# Editing a nanobody against a bacterial anti-sigma factor antagonist

The target, an anti-sigma factor antagonist: MQQITTGDFQVIDNCLMIRLPEEIDHHGAGIICENADKYLLREDVGNVVFDFENTRFMDSSGIGLIMGRYRKISCFGGRVYAIHVDRQIQKIFRLSGLNKIVEVLES

The starting nanobody (numbered sequentially, like the target): QVQLVESGGGVVQAGGSLRLSCAASGSISSMNRVAWYRQAPGNVRRLVAAINVATDETNYEDSVRGRFTISRDNAENTVSLQMNSLKPEDTAIYYCNVRRQRPGTPFLDNSWGQGTQVTVSS

Here is the predicted structure of the unmutated complex.
Amino acid sequence: MQQITTGDFQVIDNCLMIRLPEEIDHHGAGIICENADKYLLREDVGNVVFDFENTRFMDSSGIGLIMGRYRKISCFGGRVYAIHVDRQIQKIFRLSGLNKIVEVLES
Amino acid sequence: QVQLVESGGGVVQAGGSLRLSCAASGSISSMNRVAWYRQAPGNVRRLVAAINVATDETNYEDSVRGRFTISRDNAENTVSLQMNSLKPEDTAIYYCNVRRQRPGTPFLDNSWGQGTQVTVSS
Repeated sequence: MQQITTGDFQVIDNCLMIRLPEEIDHHGAGIICENADKYLLREDVGNVVFDFENTRFMDSSGIGLIMGRYRKISCFGGRVYAIHVDRQIQKIFRLSGLNKIVEVLES
Repeated sequence: QVQLVESGGGVVQAGGSLRLSCAASGSISSMNRVAWYRQAPGNVRRLVAAINVATDETNYEDSVRGRFTISRDNAENTVSLQMNSLKPEDTAIYYCNVRRQRPGTPFLDNSWGQGTQVTVSS
């Protein structure tokens, strides 16, 4: 199972859970977007959770991945969450403005 | 758990109108979304219309846009679906749905009504 670089996806109770890889760069973000959008199209997804347990770095393409999924679901009342957000990822959220659209759940 | 009781279904001629109503046991204003779904024989249940409770934005499947109107009444704690210009392809069991955020988690709880049959004859 090759989920380290391309993420891991599961739908539970209308929530798309996305386990993110160690580093989120341009290539990885593109693959994650494509896979996430398949679930958004084919499943009854209301909320999205990004799981950062394994993630140590993301660049601007990772920020775009998250913001883009927010835009796709917010018009239907959907919310975007993040879990296992460490200090480094929290700083990226603040600097990028993601903290305004992503709800961080305790970790 | 929110209980939902639907009414207003029945048999109607093509071109006619029906108004479905859904009474909720819990506050609609505390929900994330209220919606109507329908299920035709042999098909999966599909979204027909929804209201985002926080913004009051509405959404409709393409085939009903302009003919159906979803609304809610917070004081009466009801969700309604006005169905005009009905067509035989609108024949289905219609279900009221409310979707609530499960506290402290990203997961959603859905509550469904029992369904009400709408039959449109040609």

All structures and binding effects below were predicted by evaluating computer-modelled interfaces, and none was measured.

## Round 1: F107I

With F107I applied, predicted binding to the target was greatly reduced. In the starting design, this CDR3 phenylalanine lay against the target's I12, D13, C15 and M17. The variant could not be placed on the target with confidence. Isoleucine is also hydrophobic, but its shorter, branched side chain probably could not cover the patch as a flat ring did. The starting design remained the parent.

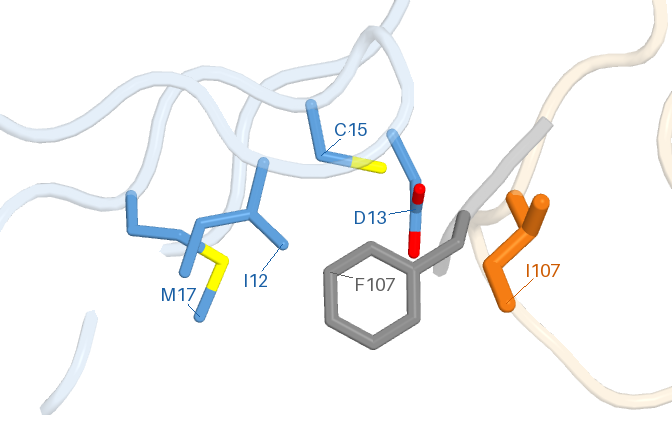
F107I beside the target's I12, D13, C15 and M17, with the old side chain gray, the new one orange and target residues blue. Throughout, dashed lines are the polar contacts of just the one model drawn; the text follows the consensus of the predictions, so the two can differ.

## Round 2: N52S and R99E

When N52S and R99E were put into the binder, predicted affinity fell sharply, and no reliable complex emerged. N52, in CDR2, had only grazed the target's S74 to G77 stretch. R99, in CDR3, had rested on the target's N14 and formed a salt bridge with its D44. Glutamate would face that aspartate with a like charge, a plausible cause of the loss, although the paired edits could not be separated. Neither was kept.

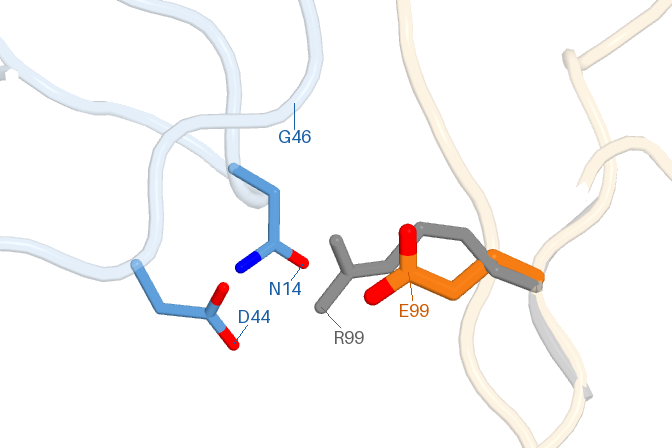
R99E, with the variant laid onto the parent's pose, near the target's N14, D44 and G46.

## Round 3: R99N

Engineering in R99N made the binder a looser predicted partner. The short, neutral asparagine kept no consistent contact with the target, giving up both N14 and the salt bridge to D44. The binder's framework Y37 traded its hydrogen bond to the target's D44 for contacts with E43, which the binder's R45 also touched. These apparently did not replace arginine's reach and charge, so R99 stayed.

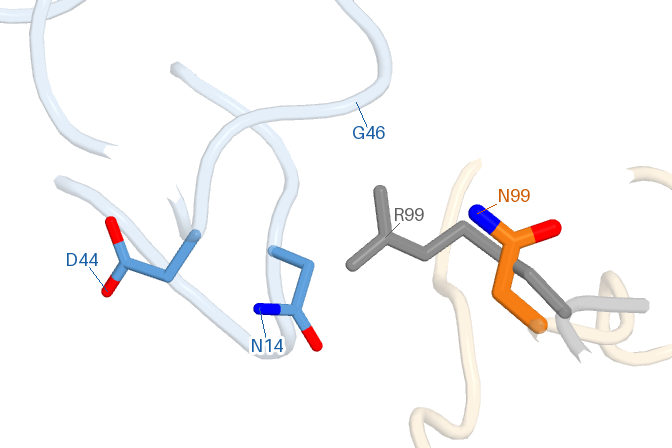
R99N beside the target's N14, D44 and G46.

## Round 4: N110S

Swapping in N110S left the nanobody a stronger predicted binder. The CDR3 asparagine had hydrogen-bonded to the target's N14, whereas serine only brushed it, and the binder's Y37 lost its hydrogen bond to the target's D44. These losses did not explain the gain, though a smaller side chain may have let the loop settle more comfortably. This variant became the parent.

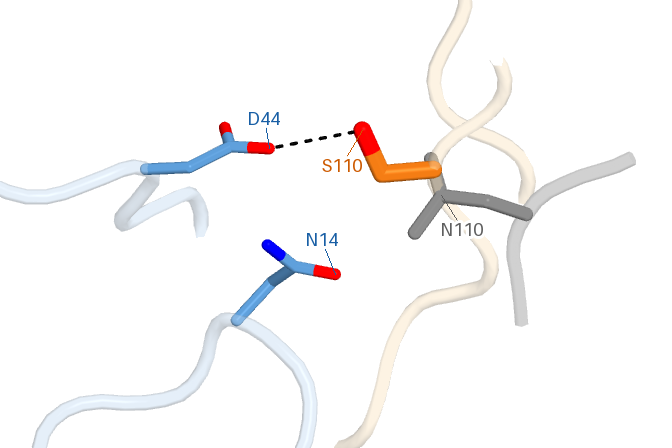
N110S near the target's N14 and D44.

## Round 5: P106I

The predicted change in binding for P106I was a large decrease. The CDR3 proline had nestled among the target's C15, V49, Y81 and L105, with a backbone hydrogen bond to N47. With isoleucine, the binder's position became uncertain. Proline offers a compact nonpolar surface and restricts the backbone, and the site may have needed both properties. The edit was dropped.

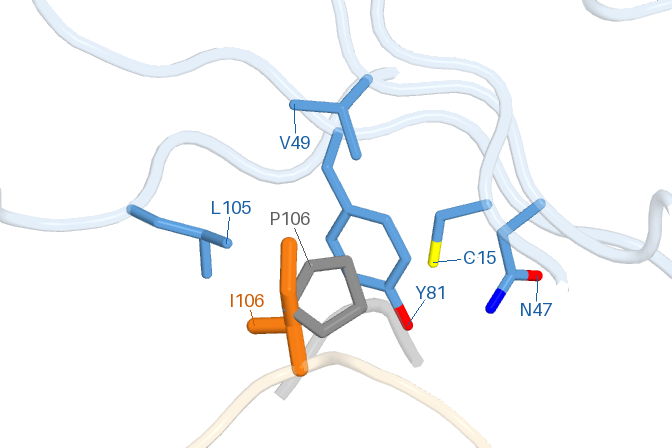
P106I among the target's C15, N47, V49, Y81 and L105.

## Round 6: P106Q and L108Y

With P106Q and L108Y applied, binding was predicted to be far weaker, and no dependable arrangement was found. Glutamine put a flexible, polar group in place of the proline that had filled a largely hydrophobic site. L108 had paired its backbone with that of the target's D13 and leaned on N14, G46 and N47. Losing proline could have been enough, as in round 5, so this result said little about tyrosine. The parent was unchanged.

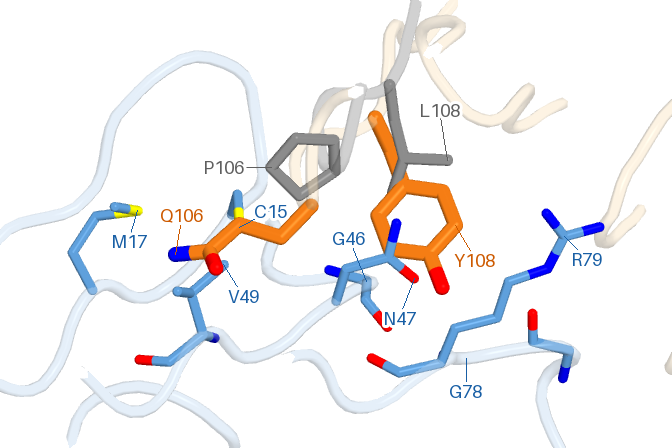
L108Y and P106Q, with the variant laid onto the parent's pose, near the target's C15, M17, G46, N47, V49 and G77 to R79.

## Round 7: N32T and N52T

When N32T and N52T went in together, computed affinity dropped steeply. N32, in CDR1, had lightly touched the target's F76, G77 and R79. In this parent, N52 hydrogen-bonded to the backbone of the target's S74 and lay against C75 and G77. The variant had no trustworthy placement. Threonine branches close to the backbone and may have fitted poorly at either position, but the cause was not isolated. Both edits were discarded.

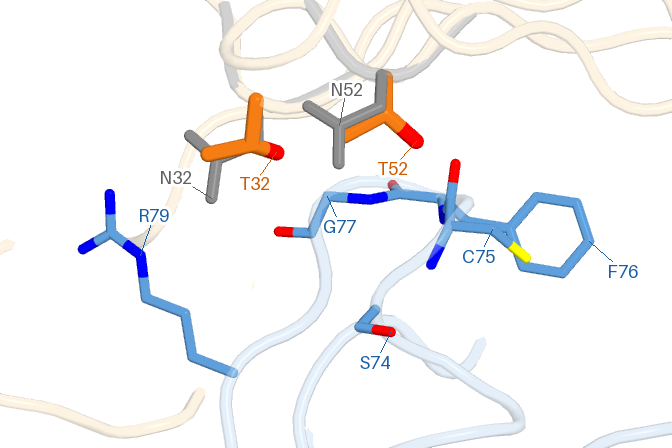
N52T and N32T, with the variant laid onto the parent's pose, beside the target's S74 to G77 and R79.

## Round 8: N59R

Once N59R was engineered in, the target had a looser predicted partner. The CDR2 asparagine had rested against the target's F76, and arginine touched C75 as well. Wider contact therefore brought no benefit. One possible reason was that a long, charged side chain had been brought against neutral residues without gaining a salt bridge. N59 was retained.

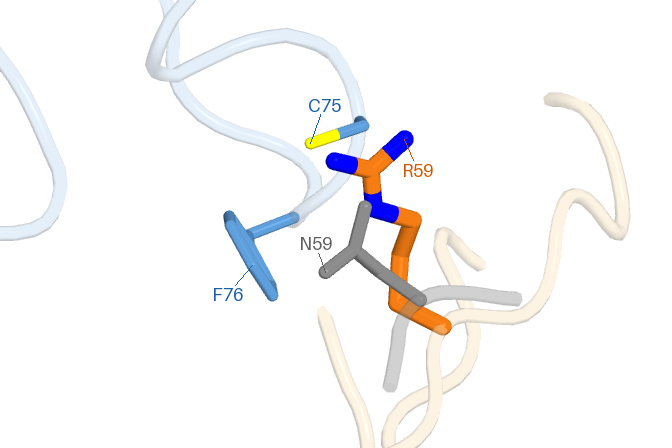
N59R beside the target's C75 and F76.

## Round 9: N32G

Swapping in N32G gave a much weaker predicted binder. Glycine still skimmed the target's F76 and G77, losing only a faint contact with R79. So small a change in contacts hardly accounted for the result. Asparagine may instead have helped to shape CDR1, a role that would also fit round 7. The parent stood.

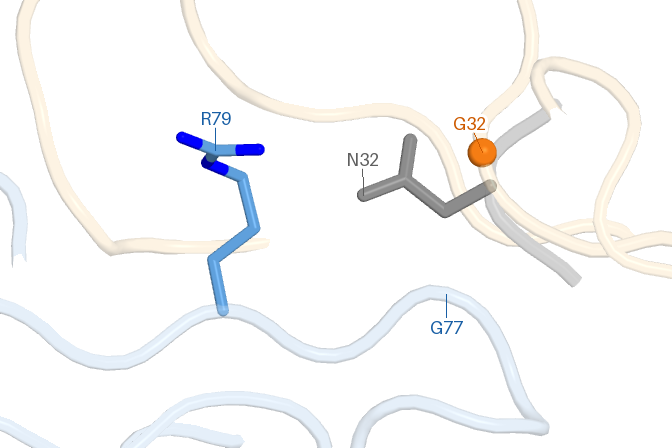
N32G near the target's G77 and R79.

## Round 10: L108N and S110G

For L108N with S110G, the predicted change in binding was a steep decline. N108 kept the backbone pairing with the target's D13 and the contact with N14, but no longer covered G46 and N47. G110 made no lasting contact. The binder's R99 and F107 picked up the target's N14 and M17, respectively, while its R33 lost F76 and its N52 lost S74 and G77. Less nonpolar bulk at 108, a floppier backbone at 110, or both may have been responsible. Neither edit was carried forward.

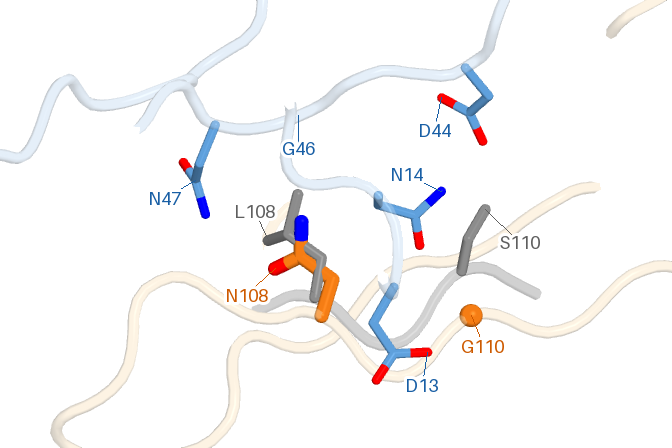
L108N and S110G near the target's D13, N14, D44, G46 and N47.

## Round 11: T105I

With T105I applied, modelled binding was greatly reduced, and the complex could no longer be predicted reliably. This CDR3 threonine had made only glancing contact with the target's Y81, so the contacts offered little explanation. Replacing its hydroxyl with a larger nonpolar group might have disturbed the turn that presented the binder's P106 and F107. T105 stayed.

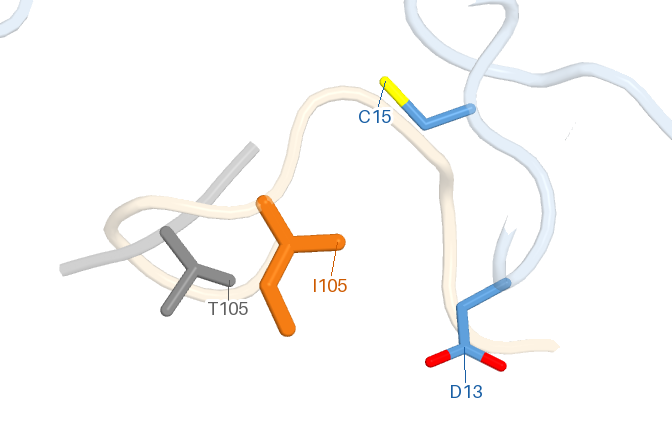
T105I, with the variant laid onto the parent's pose, near the target's D13 and C15.

## Round 12: Q101E

When Q101E was put into CDR3, predicted affinity fell. Glutamine had hydrogen-bonded to the target's N47 and Y81 while lying against R79. Glutamate kept the bond to Y81 and formed a salt bridge with R79, but lost N47. An amide can both donate and accept hydrogen bonds, whereas a carboxylate only accepts and is costly to strip of water. The salt bridge apparently did not repay those costs, and the edit was dropped.

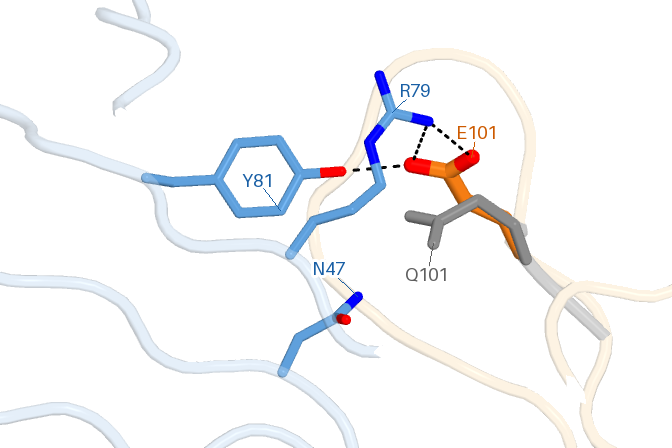
Q101E beside the target's N47, R79 and Y81.

## Round 13: R33K and L108P

Engineering in R33K and L108P produced a looser predicted partner. In CDR1, lysine lay on the target's F76 as arginine had. P108 still touched the target's N14 but lost G46, N47 and the backbone bond to D13, consistent with proline having no amide hydrogen to donate. The binder's Q101 exchanged the target's Y81 for the backbone of G77, its R102 lost a salt bridge to D13, and its Y37 gained E43. The contacts pointed toward the proline, without clearing the lysine. The parent was kept.

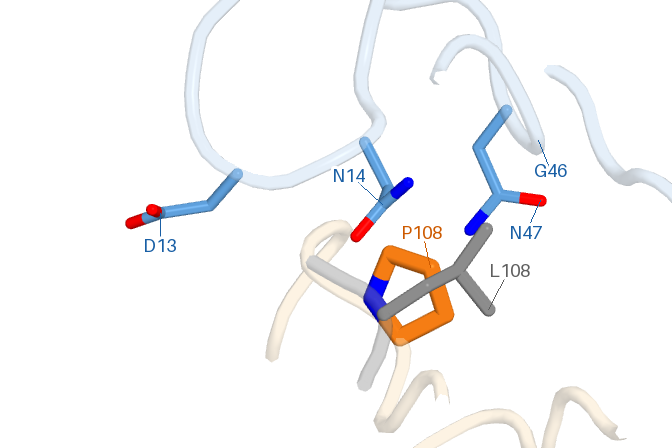
L108P near the target's D13, N14, G46 and N47.

## Round 14: N52L and L108F

Swapping in N52L and L108F made the nanobody a much stronger predicted binder. L52 gave up asparagine's contacts with the target's S74, C75 and G77 and settled against F76, a natural partner for a hydrophobic side chain. F108 still covered the target's N14, G46 and N47, with its backbone now bonded to N14 instead of D13.

The framework also engaged: the binder's V44 met the target's R42 and E43, and its R45 paired backbones with E43. Meanwhile, the binder's R33, E57 and R102 lost the target's F76, C75 and D13, respectively. The binder seemed to have shifted its seating, and neither edit could be credited alone. Both entered the new parent.

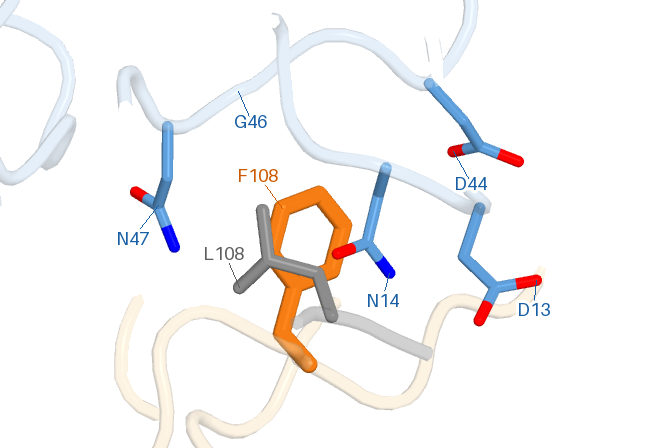
L108F beside the target's D13, N14, D44, G46 and N47.

## Round 15: S110W

The predicted effect of S110W on binding was a large decrease. In the new parent, serine hydrogen-bonded to the target's D44. With tryptophan, no convincing complex formed. The bulky indole probably lacked room, in keeping with the earlier benefit of shrinking asparagine to serine. S110 was retained.

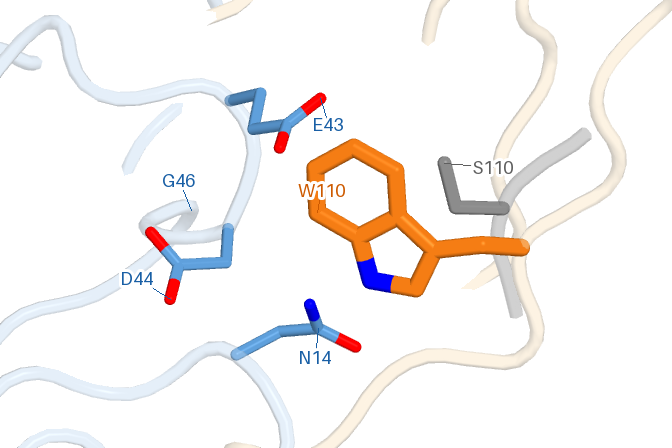
S110W near the target's N14, E43, D44 and G46.

## Round 16: R99M

With R99M applied, expected binding was far weaker. In this parent, arginine hydrogen-bonded to the backbone of the target's F76. Methionine could not donate such a bond and lay against the target's N14 instead. The binder's R102 and F108 returned to the target's D13, and its F107 to M17, while its V44 and R45 lost contacts with E43. This resembled the earlier seating, suggesting that arginine helped hold the newer one. The edit was rejected.

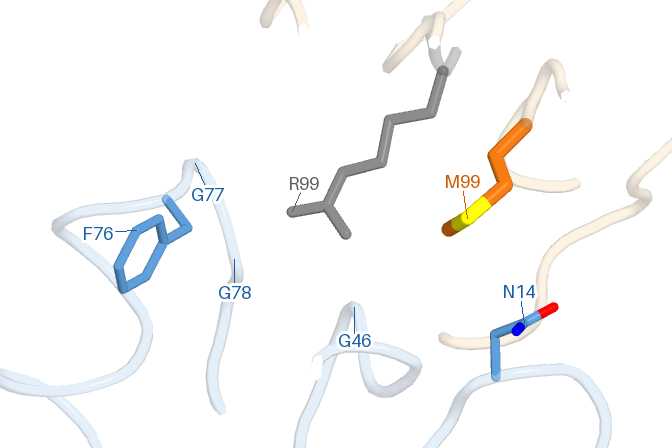
R99M near the target's N14, G46 and F76 to G78.

## Round 17: F108Y

When F108Y was introduced, predicted affinity held about level. Tyrosine preserved the ring's contacts with the target's N14, G46 and N47 and the backbone bond to N14. It added hydrogen bonds to the side chain of the target's D44 and the backbones of D44 and G46, while the binder's P106 lost the target's C15. The new bonds may only have replaced ones otherwise made with water. With no clear gain, the parent kept F108.

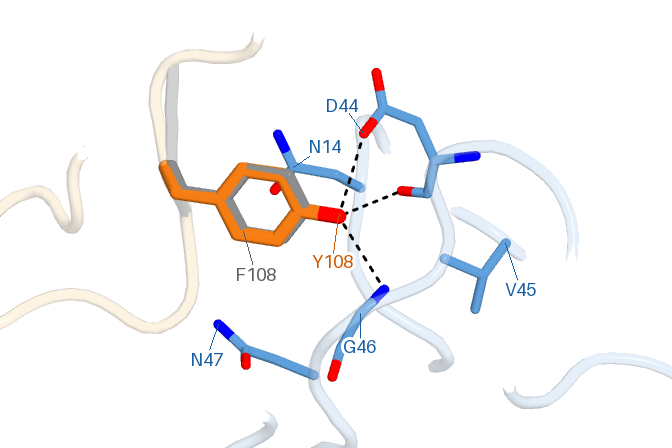
F108Y beside the target's N14 and D44 to N47.

## Round 18: R99F

With R99F engineered in, the binder was a far looser predicted partner. Like methionine, phenylalanine lay on the target's N14 and lost the bond to the F76 backbone. CDR3 again regained the target's D13 and M17 as framework contacts with E43 fell away. A like-charge encounter between the binder's R46 and the target's R42 disappeared, but that did not rescue the design. Hydrophobic bulk apparently could not replace arginine's long hydrogen-bond donor, and R99 stayed.

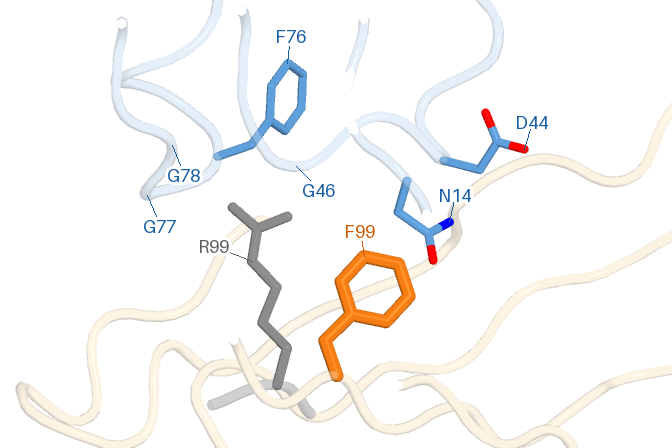
R99F near the target's N14, D44, G46 and F76 to G78.

## The best design and what the predictions favored

The best design came from round 14 and carried N52L, L108F and N110S. Its interface was confidently modelled, and it was predicted to bind far better than the starting nanobody.

Its sequence: QVQLVESGGGVVQAGGSLRLSCAASGSISSMNRVAWYRQAPGNVRRLVAAILVATDETNYEDSVRGRFTISRDNAENTVSLQMNSLKPEDTAIYYCNVRRQRPGTPFFDSSWGQGTQVTVSS

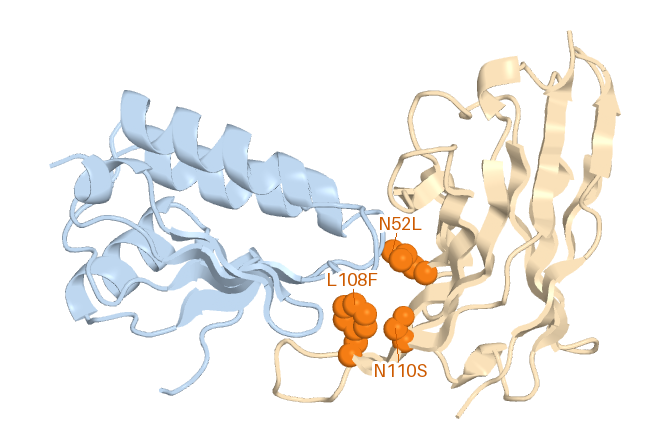
The whole final complex, with the target pale blue, the binder pale orange and side chains that differ from the start as orange spheres.

The predictions favored a CDR3 with proline at 106 against the target's C15, V49, Y81 and L105, followed by phenylalanine at 107 over D13 and C15. Position 108 accepted either phenylalanine or tyrosine across the target's N14, G46 and N47. Around this core, they favored arginine at 99 reaching the target's F76 backbone, neutral glutamine at 101 bonding to N47 and Y81, and a small serine at 110 beside D44.

The target's F76 formed another anchor, met by the binder's R33, L47, L52 and N59, although leucine at 52 was never tested alone. The binder's framework residues V44 to L47 and W112 lay along the target's L41 to D44 loop, but were never edited.

The predictions argued against replacing the binder's R99, P106 or F107, adding bulk at 110, or introducing charge at 59 or 101. They also favored leaving N32 and T105 alone, even though both had touched the target only lightly when tested.